The target is UPF0122 protein BM613_09180 from Sulfoacidibacillus: MNAPWNTLETHLLFDYYGALLTERQQKVLAMRLFDDLSLTEVAQELEITRQAVHDLFHRTVEQLKDYEQKLGLIAADRRRKKILDELIERLRKEFSVTEEILEALRDVMQG

The starting design is a 74-residue minibinder: GPYLSEEEYVLVKIKLKEKGKNFSVIAKKKTGDLEVRFWDGKTVKPLKTEEAIKKYEKKYGVDFKKEVEKKLKQ

The two are predicted to dock like this:
Amino acid sequence: MNAPWNTLETHLLFDYYGALLTERQQKVLAMRLFDDLSLTEVAQELEITRQAVHDLFHRTVEQLKDYEQKLGLIAADRRRKKILDELIERLRKEFSVTEEILEALRDVMQG
Amino acid sequence: GPYLSEEEYVLVKIKLKEKGKNFSVIAKKKTGDLEVRFWDGKTVKPLKTEEAIKKYEKKYGVDFKKEVEKKLKQ
Repeated sequence: MNAPWNTLETHLLFDYYGALLTERQQKVLAMRLFDDLSLTEVAQELEITRQAVHDLFHRTVEQLKDYEQKLGLIAADRRRKKILDELIERLRKEFSVTEEILEALRDVMQG
Repeated sequence: GPYLSEEEYVLVKIKLKEKGKNFSVIAKKKTGDLEVRFWDGKTVKPLKTEEAIKKYEKKYGVDFKKEVEKKLKQ
């Protein structure tokens, strides 16, 4: 499960930018990331060589990284979440706000 | 990567009986806080509220915290 390509980073990239990929790119990534198919299994399914699957997967991940470098959606969401979490903790500690109210705030700010 | 430390977070995938559907769960190890995304076979839907997370747990008969605990013991 700790293959270099099946990291938190790769899953996040696909979550945020997968819709921008071609249908073929989406299939290769989904089969590898979500269905856990081997290179050979994907190659059989797509009727291409194992090396072609490897190359397509690698290039697609690099394309996703390029999208994040240019658009920064993951970074922006992580920054917002960090700030919100810190605010929630301050409200809980300094004002004794109930957990129900804090969850409502989180839902509105993240939702 | 630079956004999430693997020392602080764990990723768990939960495959569903429906072909091509699964959950992607990111859990903060220290707090147990969950960030859940649903893959329906074509698009990703983030479950952004506790209400949404609980609704999907009930609909699909899954327990995200239990799955995370199981992953962490491996």

The site is mostly helical. It includes the target's Leu8, His11, Leu12 and Asp15, a stretch from Leu33 to Asp36, and later residues such as Arg78, Glu103 and Asp107. The binder meets it with four strands, nearby loops and the start of a helix. All structures and binding effects here are computed, and none is measured. Each step makes one or more swaps in the running best and is compared with it.

Problem: Characterise the predicted effect of p.Ser24Arg on binding.

Solution: Strongly favourable, and this becomes the running best. On the binder's second strand, Ser24 only grazes the target's His11 and Asp15. Arginine hydrogen-bonds to His11, forms a salt bridge with Asp15 and rests against Phe34. Its long reach and positive tip seem well matched to this patch.

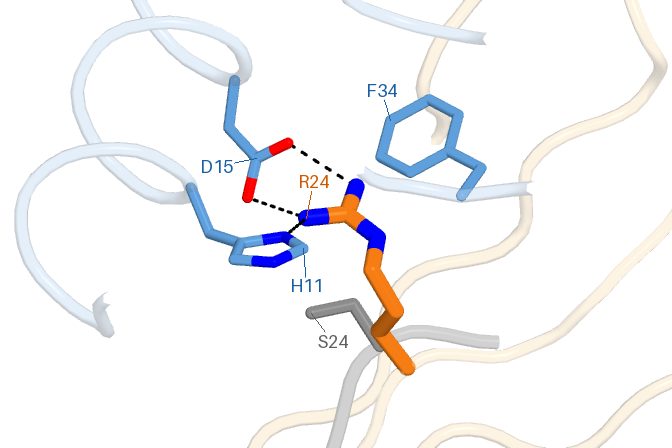
The p.Ser24Arg swap beside target His11, Asp15 and Phe34, with the old side chain gray, the new one orange and target residues blue. Here and below, any dashes link polar atoms that lie close in one sampled model; a bond that most other predictions lack is treated as absent in the text.

Problem: Is predicted binding better after p.Arg24Ala/p.Asp33Asn/p.Pro46Leu/p.Glu50Ser?

Solution: No, it's worse, so the swaps are dropped. The binder's Asn33 gains a hydrogen bond to target Arg106, Leu46 reaches target Asp15, and Ser50 hydrogen-bonds to target Asp107. But Ala24 gives up arginine's polar contacts, which may outweigh those gains.

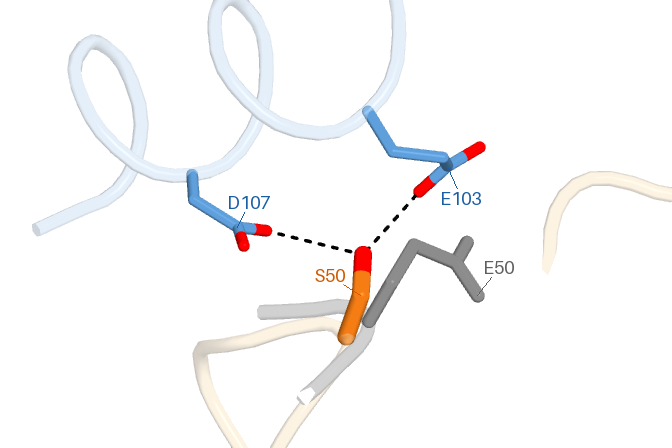
The p.Glu50Ser swap with target Glu103 and Asp107.

Problem: Judge the p.Gly32Leu variant: does modelled binding drop?

Solution: No, it holds about steady, and the running best stays. Neither residue at this third-strand position makes a lasting contact with the target.

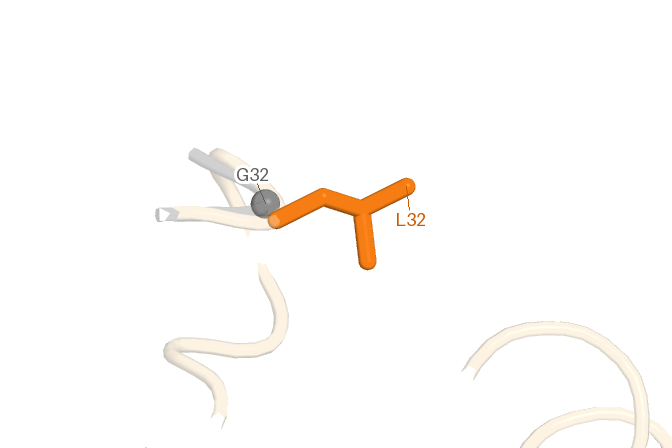
The p.Gly32Leu swap, with no target residue close enough to draw.

Problem: Is the predicted effect of p.Leu4Ala/p.Glu6Met/p.Leu11Val/p.Glu50Lys on affinity enhancing, neutral or detrimental?

Solution: Heavily detrimental, and nothing is kept. The binder's Ala4 loses leucine's packing against target Leu8, Leu12 and Arg78, while the shorter Val11 keeps target Leu8 but misses His11. Met6 and Lys50 hardly reach the target. Contacts thin out in several places, so no single swap can be blamed.

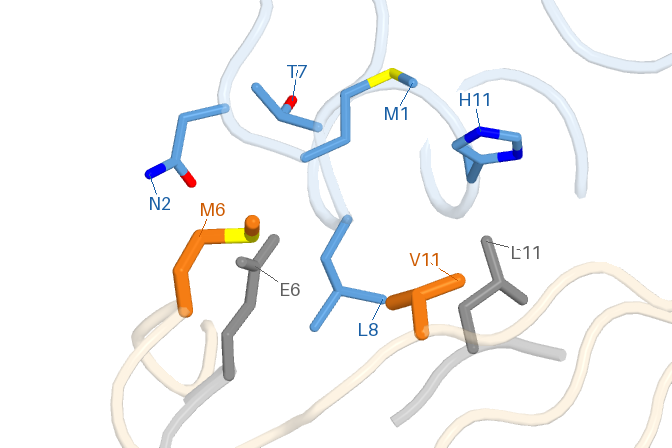
The p.Glu6Met/p.Leu11Val swaps near target Asn2, Leu8 and His11.

Problem: Which way does computed affinity move with p.Glu6Asp/p.Arg24Tyr/p.Lys48Arg/p.Glu50Lys?

Solution: Sharply downward, leaving the running best in place. The binder's Tyr24 lies against target His11 and Phe34 but has no positive charge for Asp15. Asp6 loses touch with target Leu8, and Arg48 and Lys50 only brush the target. The missing salt bridge is one plausible cause among several.

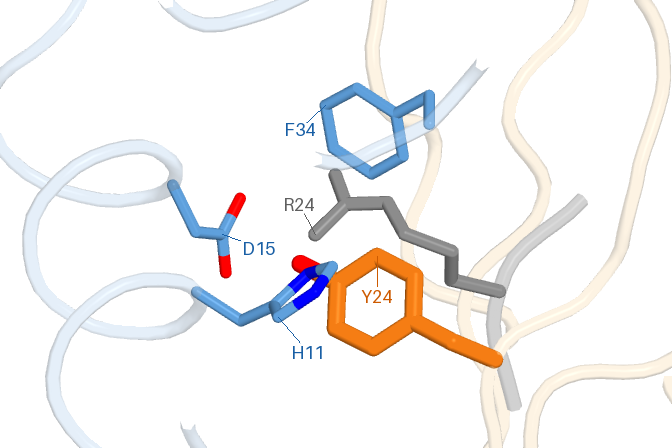
The p.Arg24Tyr swap with target His11, Asp15 and Phe34.

Problem: What effect is p.Lys45Tyr predicted to have on binding?

Solution: A favourable one, and Tyr45 is carried forward. Neither side chain at this fourth-strand position holds a contact with the target. Elsewhere, the binder's Glu6 gains a hydrogen bond to the backbone of target Leu8, but the contacts offer no direct explanation.

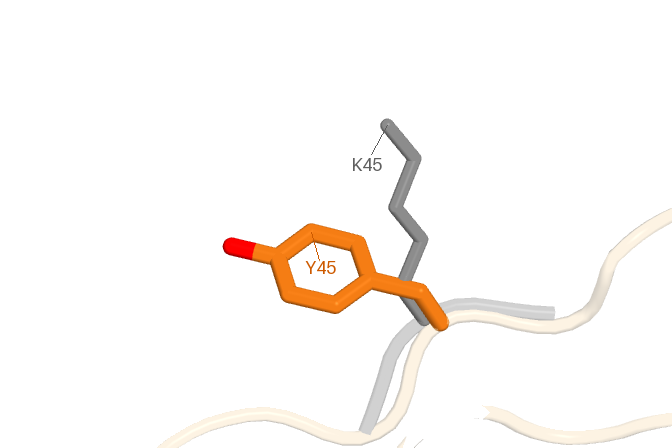
The p.Lys45Tyr swap, with no target residue near enough to show.

Problem: Does modelled binding improve after p.Lys13His?

Solution: No, it's much worse, and lysine stays. From the binder's first strand, Lys13 hydrogen-bonds to the backbone of target Leu33 and forms a salt bridge with Asp36. Histidine trades both for packing on target Phe34, probably because it is shorter and mostly uncharged.

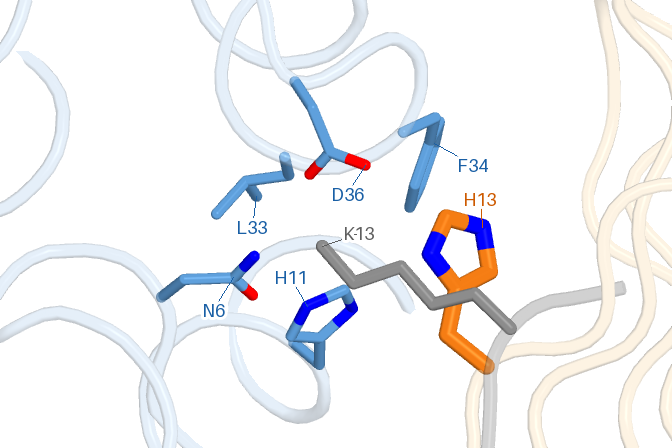
The p.Lys13His swap near target Leu33, Phe34 and Asp36.

Problem: Does predicted binding drop in the p.Arg24Ala variant?

Solution: Yes, steeply, so arginine remains. Alanine's methyl group only skims target His11 and Phe34, and the hydrogen bond to His11 and salt bridge to Asp15 disappear. Made alone, this swap confirms how much the modelled interface relies on the binder's Arg24.

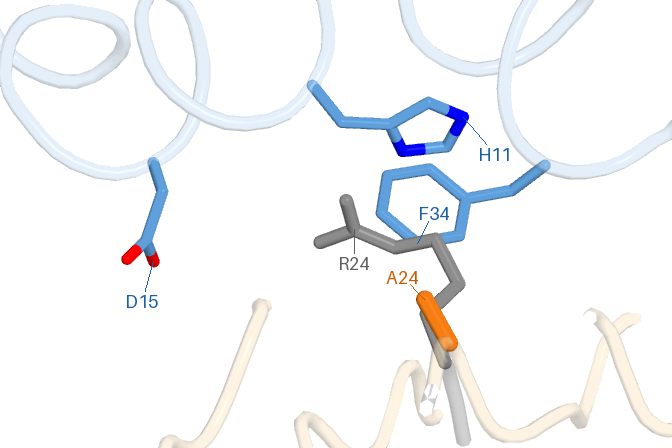
The p.Arg24Ala swap with target His11, Asp15 and Phe34.

Problem: Classify the effect of p.Ser5Gly on computed affinity.

Solution: Detrimental, and the swap is discarded. The binder's Ser5 has only a glancing contact with target Leu8, and glycine has none. Glycine may loosen this loop, though the small contact changes do not settle the matter.

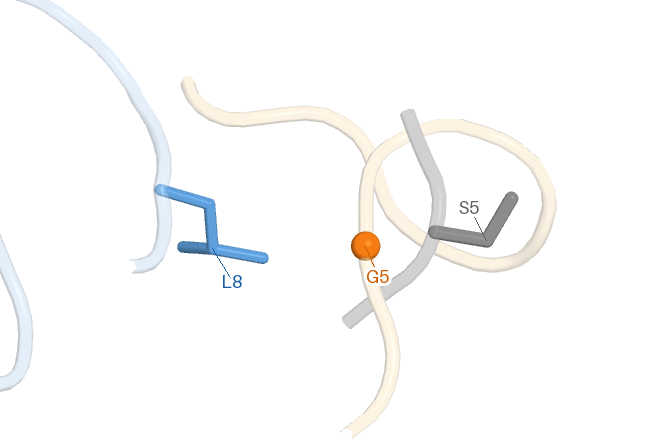
The p.Ser5Gly swap beside target Leu8.

Problem: Where does predicted affinity go with p.Leu11Tyr?

Solution: Far downward, so leucine is retained. On the binder's first strand, Leu11 fits against target Leu8 and His11. Tyrosine keeps Leu8 but meets Trp5 in place of His11, and the binder shifts on the target. The ring is probably too bulky for the original fit.

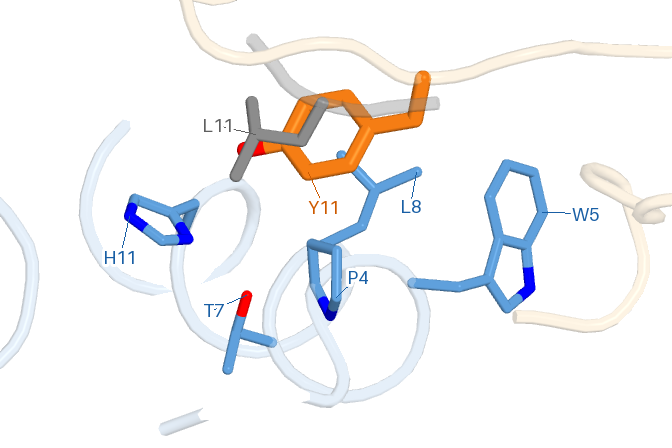
The p.Leu11Tyr swap near target Trp5, Leu8 and His11.

Problem: Characterise the effect of p.Glu6Leu on modelled binding.

Solution: Unfavourable, and Glu6 stays. Leucine in this binder loop lies against target Leu8, Glu9 and Leu12, but cannot make glutamate's hydrogen bond to the Leu8 backbone. Touching more residues does not help here, and the contacts leave the cause uncertain.

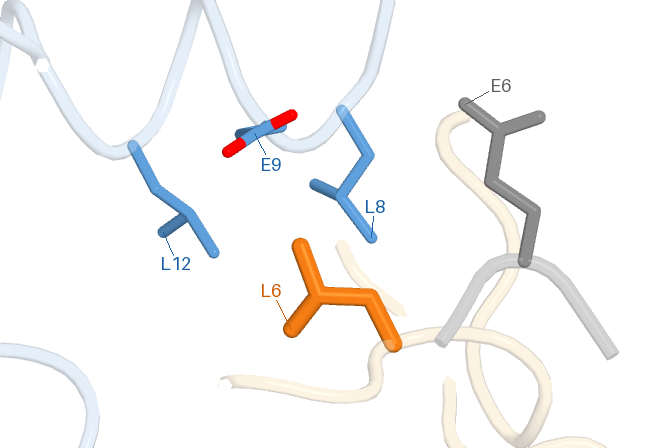
The p.Glu6Leu swap with target Leu8, Glu9 and Leu12, the old binder laid onto the new pose.

Problem: Is binding expected to be better after p.Gly1Gln/p.Glu18Lys/p.Arg24Ala/p.Asp33Glu?

Solution: No, it's worse, and the set is dropped. The binder shifts, and its Lys18 finds a salt bridge with target Glu41, while Gln1 and Glu33 make no stable contact. Ala24 again lacks the bonds to target His11 and Asp15, making it the likeliest cause.

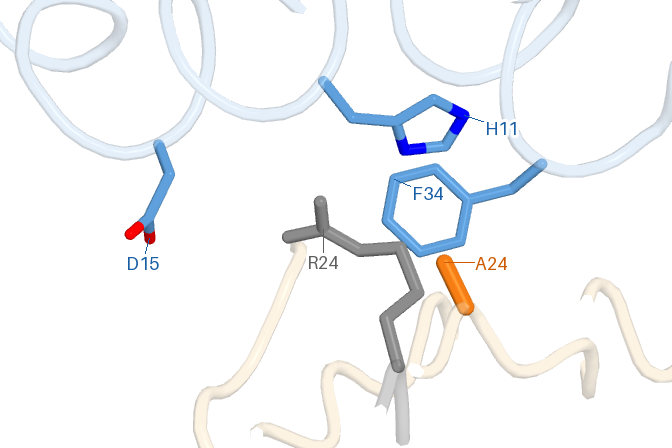
The p.Arg24Ala swap beside target His11, Asp15 and Phe34.

Problem: Judge p.Gly32Leu/p.Val36Pro/p.Glu50Ser/p.Lys73Ala: does computed binding drop?

Solution: No, it climbs, and all four swaps join the running best. In the binder's first helix, Glu50 holds a negative charge close to target Glu103. Serine removes that charge and hydrogen-bonds to both Glu103 and Asp107. The binder's Leu32, Pro36 and Ala73 make no lasting target contact, though its Glu35 gains a salt bridge with target Lys81. Ser50 is an appealing explanation, but it is never tested alone, and it also appears in the second step's lower-ranked combination.

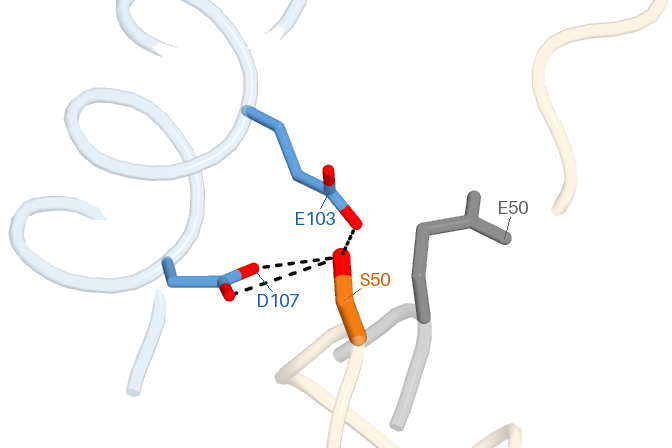
The p.Glu50Ser swap beside target Glu103 and Asp107.

Problem: Is p.Glu6Asp enhancing, neutral or detrimental for predicted affinity?

Solution: Roughly neutral, so the running best is unchanged. The shorter aspartate only brushes target Asn2 and Leu8. The hydrogen bond to the Leu8 backbone goes, apparently at little cost.

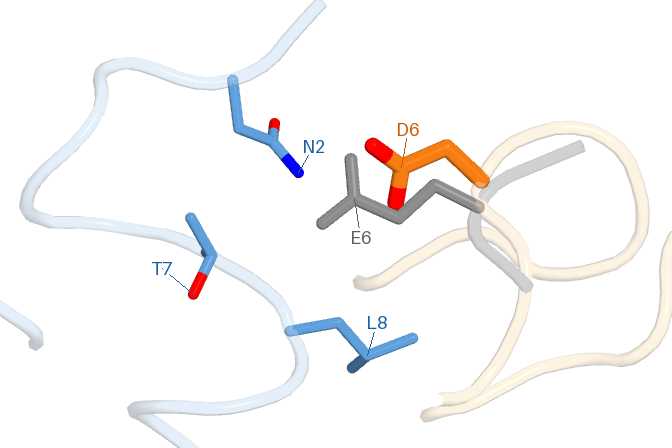
The p.Glu6Asp swap near target Asn2, Thr7 and Leu8.

Problem: In which direction does modelled affinity move with p.Leu4Glu?

Solution: It stays about where it is, and the swap is not adopted. In the binder's opening loop, Leu4 nestles against target Leu8, Leu12 and Arg78, whereas glutamate just grazes Leu8. The contacts do not explain why losing this packing matters so little.

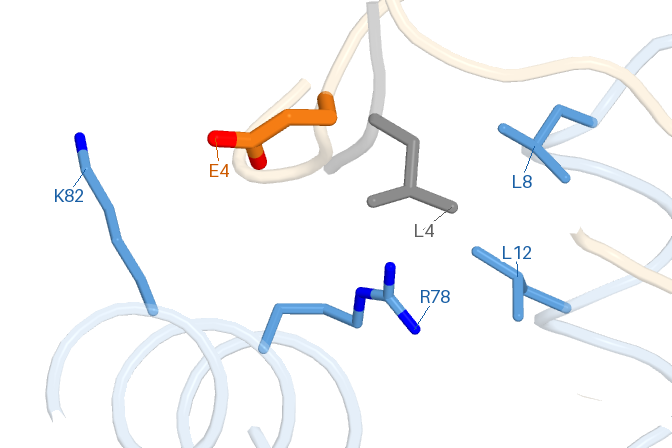
The p.Leu4Glu swap with target Leu8, Leu12, Arg78 and Lys82.

Problem: How is p.Glu6Ser predicted to affect binding?

Solution: It is essentially unaltered, and the running best stands. Serine makes no steady target contact at all. Since aspartate is tolerated too, the lost hydrogen bond alone is unlikely to explain leucine's earlier result, although leucine was tried in an earlier design.

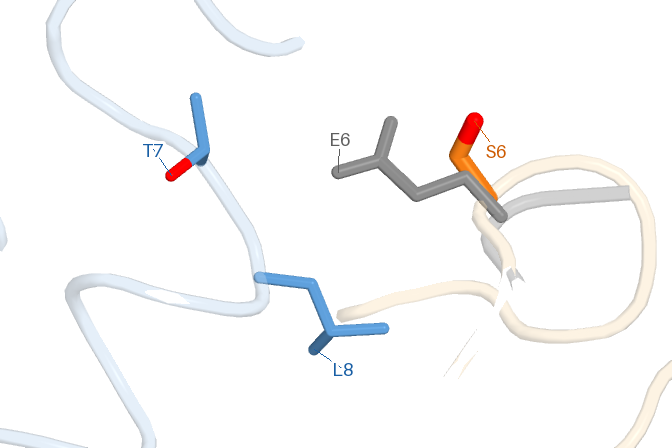
The p.Glu6Ser swap near target Thr7 and Leu8.

Problem: Is computed binding better after p.Glu6Ser/p.Tyr9Pro/p.Arg37Gln/p.Ser50Asn, or not?

Solution: Not better but far worse, and none is kept. The binder shifts, its Gln37 loses arginine's salt bridge with target Asp15, and its Asn50 lets go of target Glu103 and Asp107. Pro9 touches target Leu8 but may distort the binder's first strand. Ser6 is tolerated alone, so suspicion falls on the other three swaps.

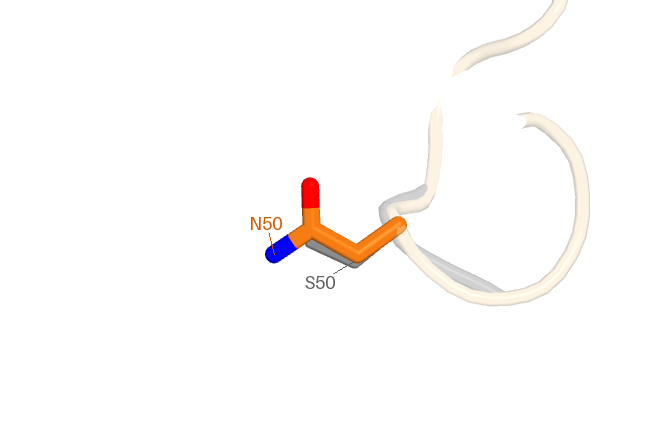
The p.Ser50Asn swap, with the old binder laid onto the new pose and no target residue close enough to draw.

Problem: Does predicted binding drop with p.Tyr3Thr?

Solution: No, it holds roughly steady, and tyrosine stays. The binder's Tyr3 hydrogen-bonds to target Glu68 and lies against Ile74 and Ala75. Threonine touches target Glu9 instead, while the binder's Pro2 takes up contact with Glu68 and Ile74, perhaps compensating.

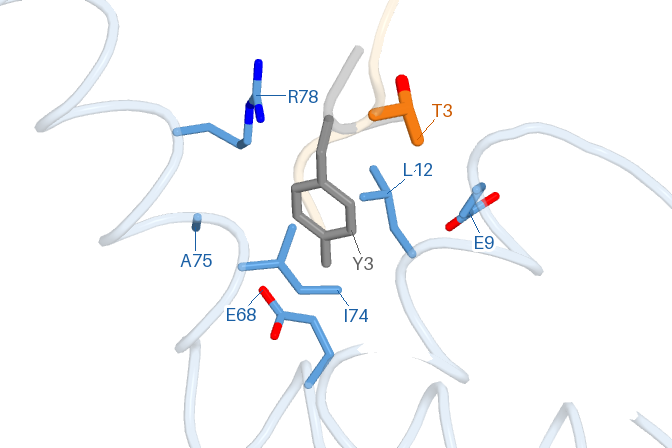
The p.Tyr3Thr swap near target Glu9, Glu68, Ile74 and Ala75.

The overall best comes from the thirteenth step and carries p.Ser24Arg/p.Gly32Leu/p.Val36Pro/p.Lys45Tyr/p.Glu50Ser/p.Lys73Ala. It is predicted to bind far better than the start, with a confidently modelled interface.

Its sequence is: GPYLSEEEYVLVKIKLKEKGKNFRVIAKKKTLDLEPRFWDGKTVYPLKTSEAIKKYEKKYGVDFKKEVEKKLAQ

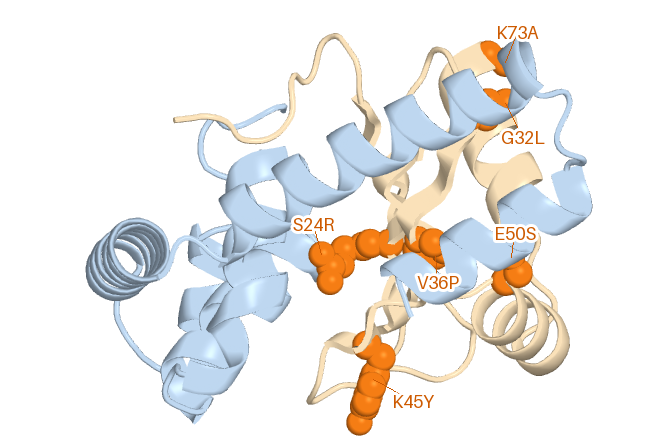
The whole final complex, with the target pale blue, the binder pale orange and side chains that differ from the start as orange spheres.

For this target, the predictions most clearly favor long, positive side chains at two binder positions: Arg24, which engages target His11, Asp15 and Phe34, and Lys13, which reaches target Asp36 and the Leu33 backbone. They also favor a medium-sized hydrophobic residue, leucine, at binder position 11, against target Leu8 and His11.

With evidence only from combined swaps, they favor keeping the binder's Arg37 for target Asp15 and placing a small hydrogen-bond donor, serine, at position 50 beside target Glu103 and Asp107. Tyr45 helps for reasons that remain unclear.

The binder's opening loop is more forgiving, as positions 3, 4 and 6 can each shed contacts with little predicted change. The swaps to avoid are glycine at 5, leucine at 6, tyrosine at 11, histidine at 13, and any that removes arginine's reach and charge at 24.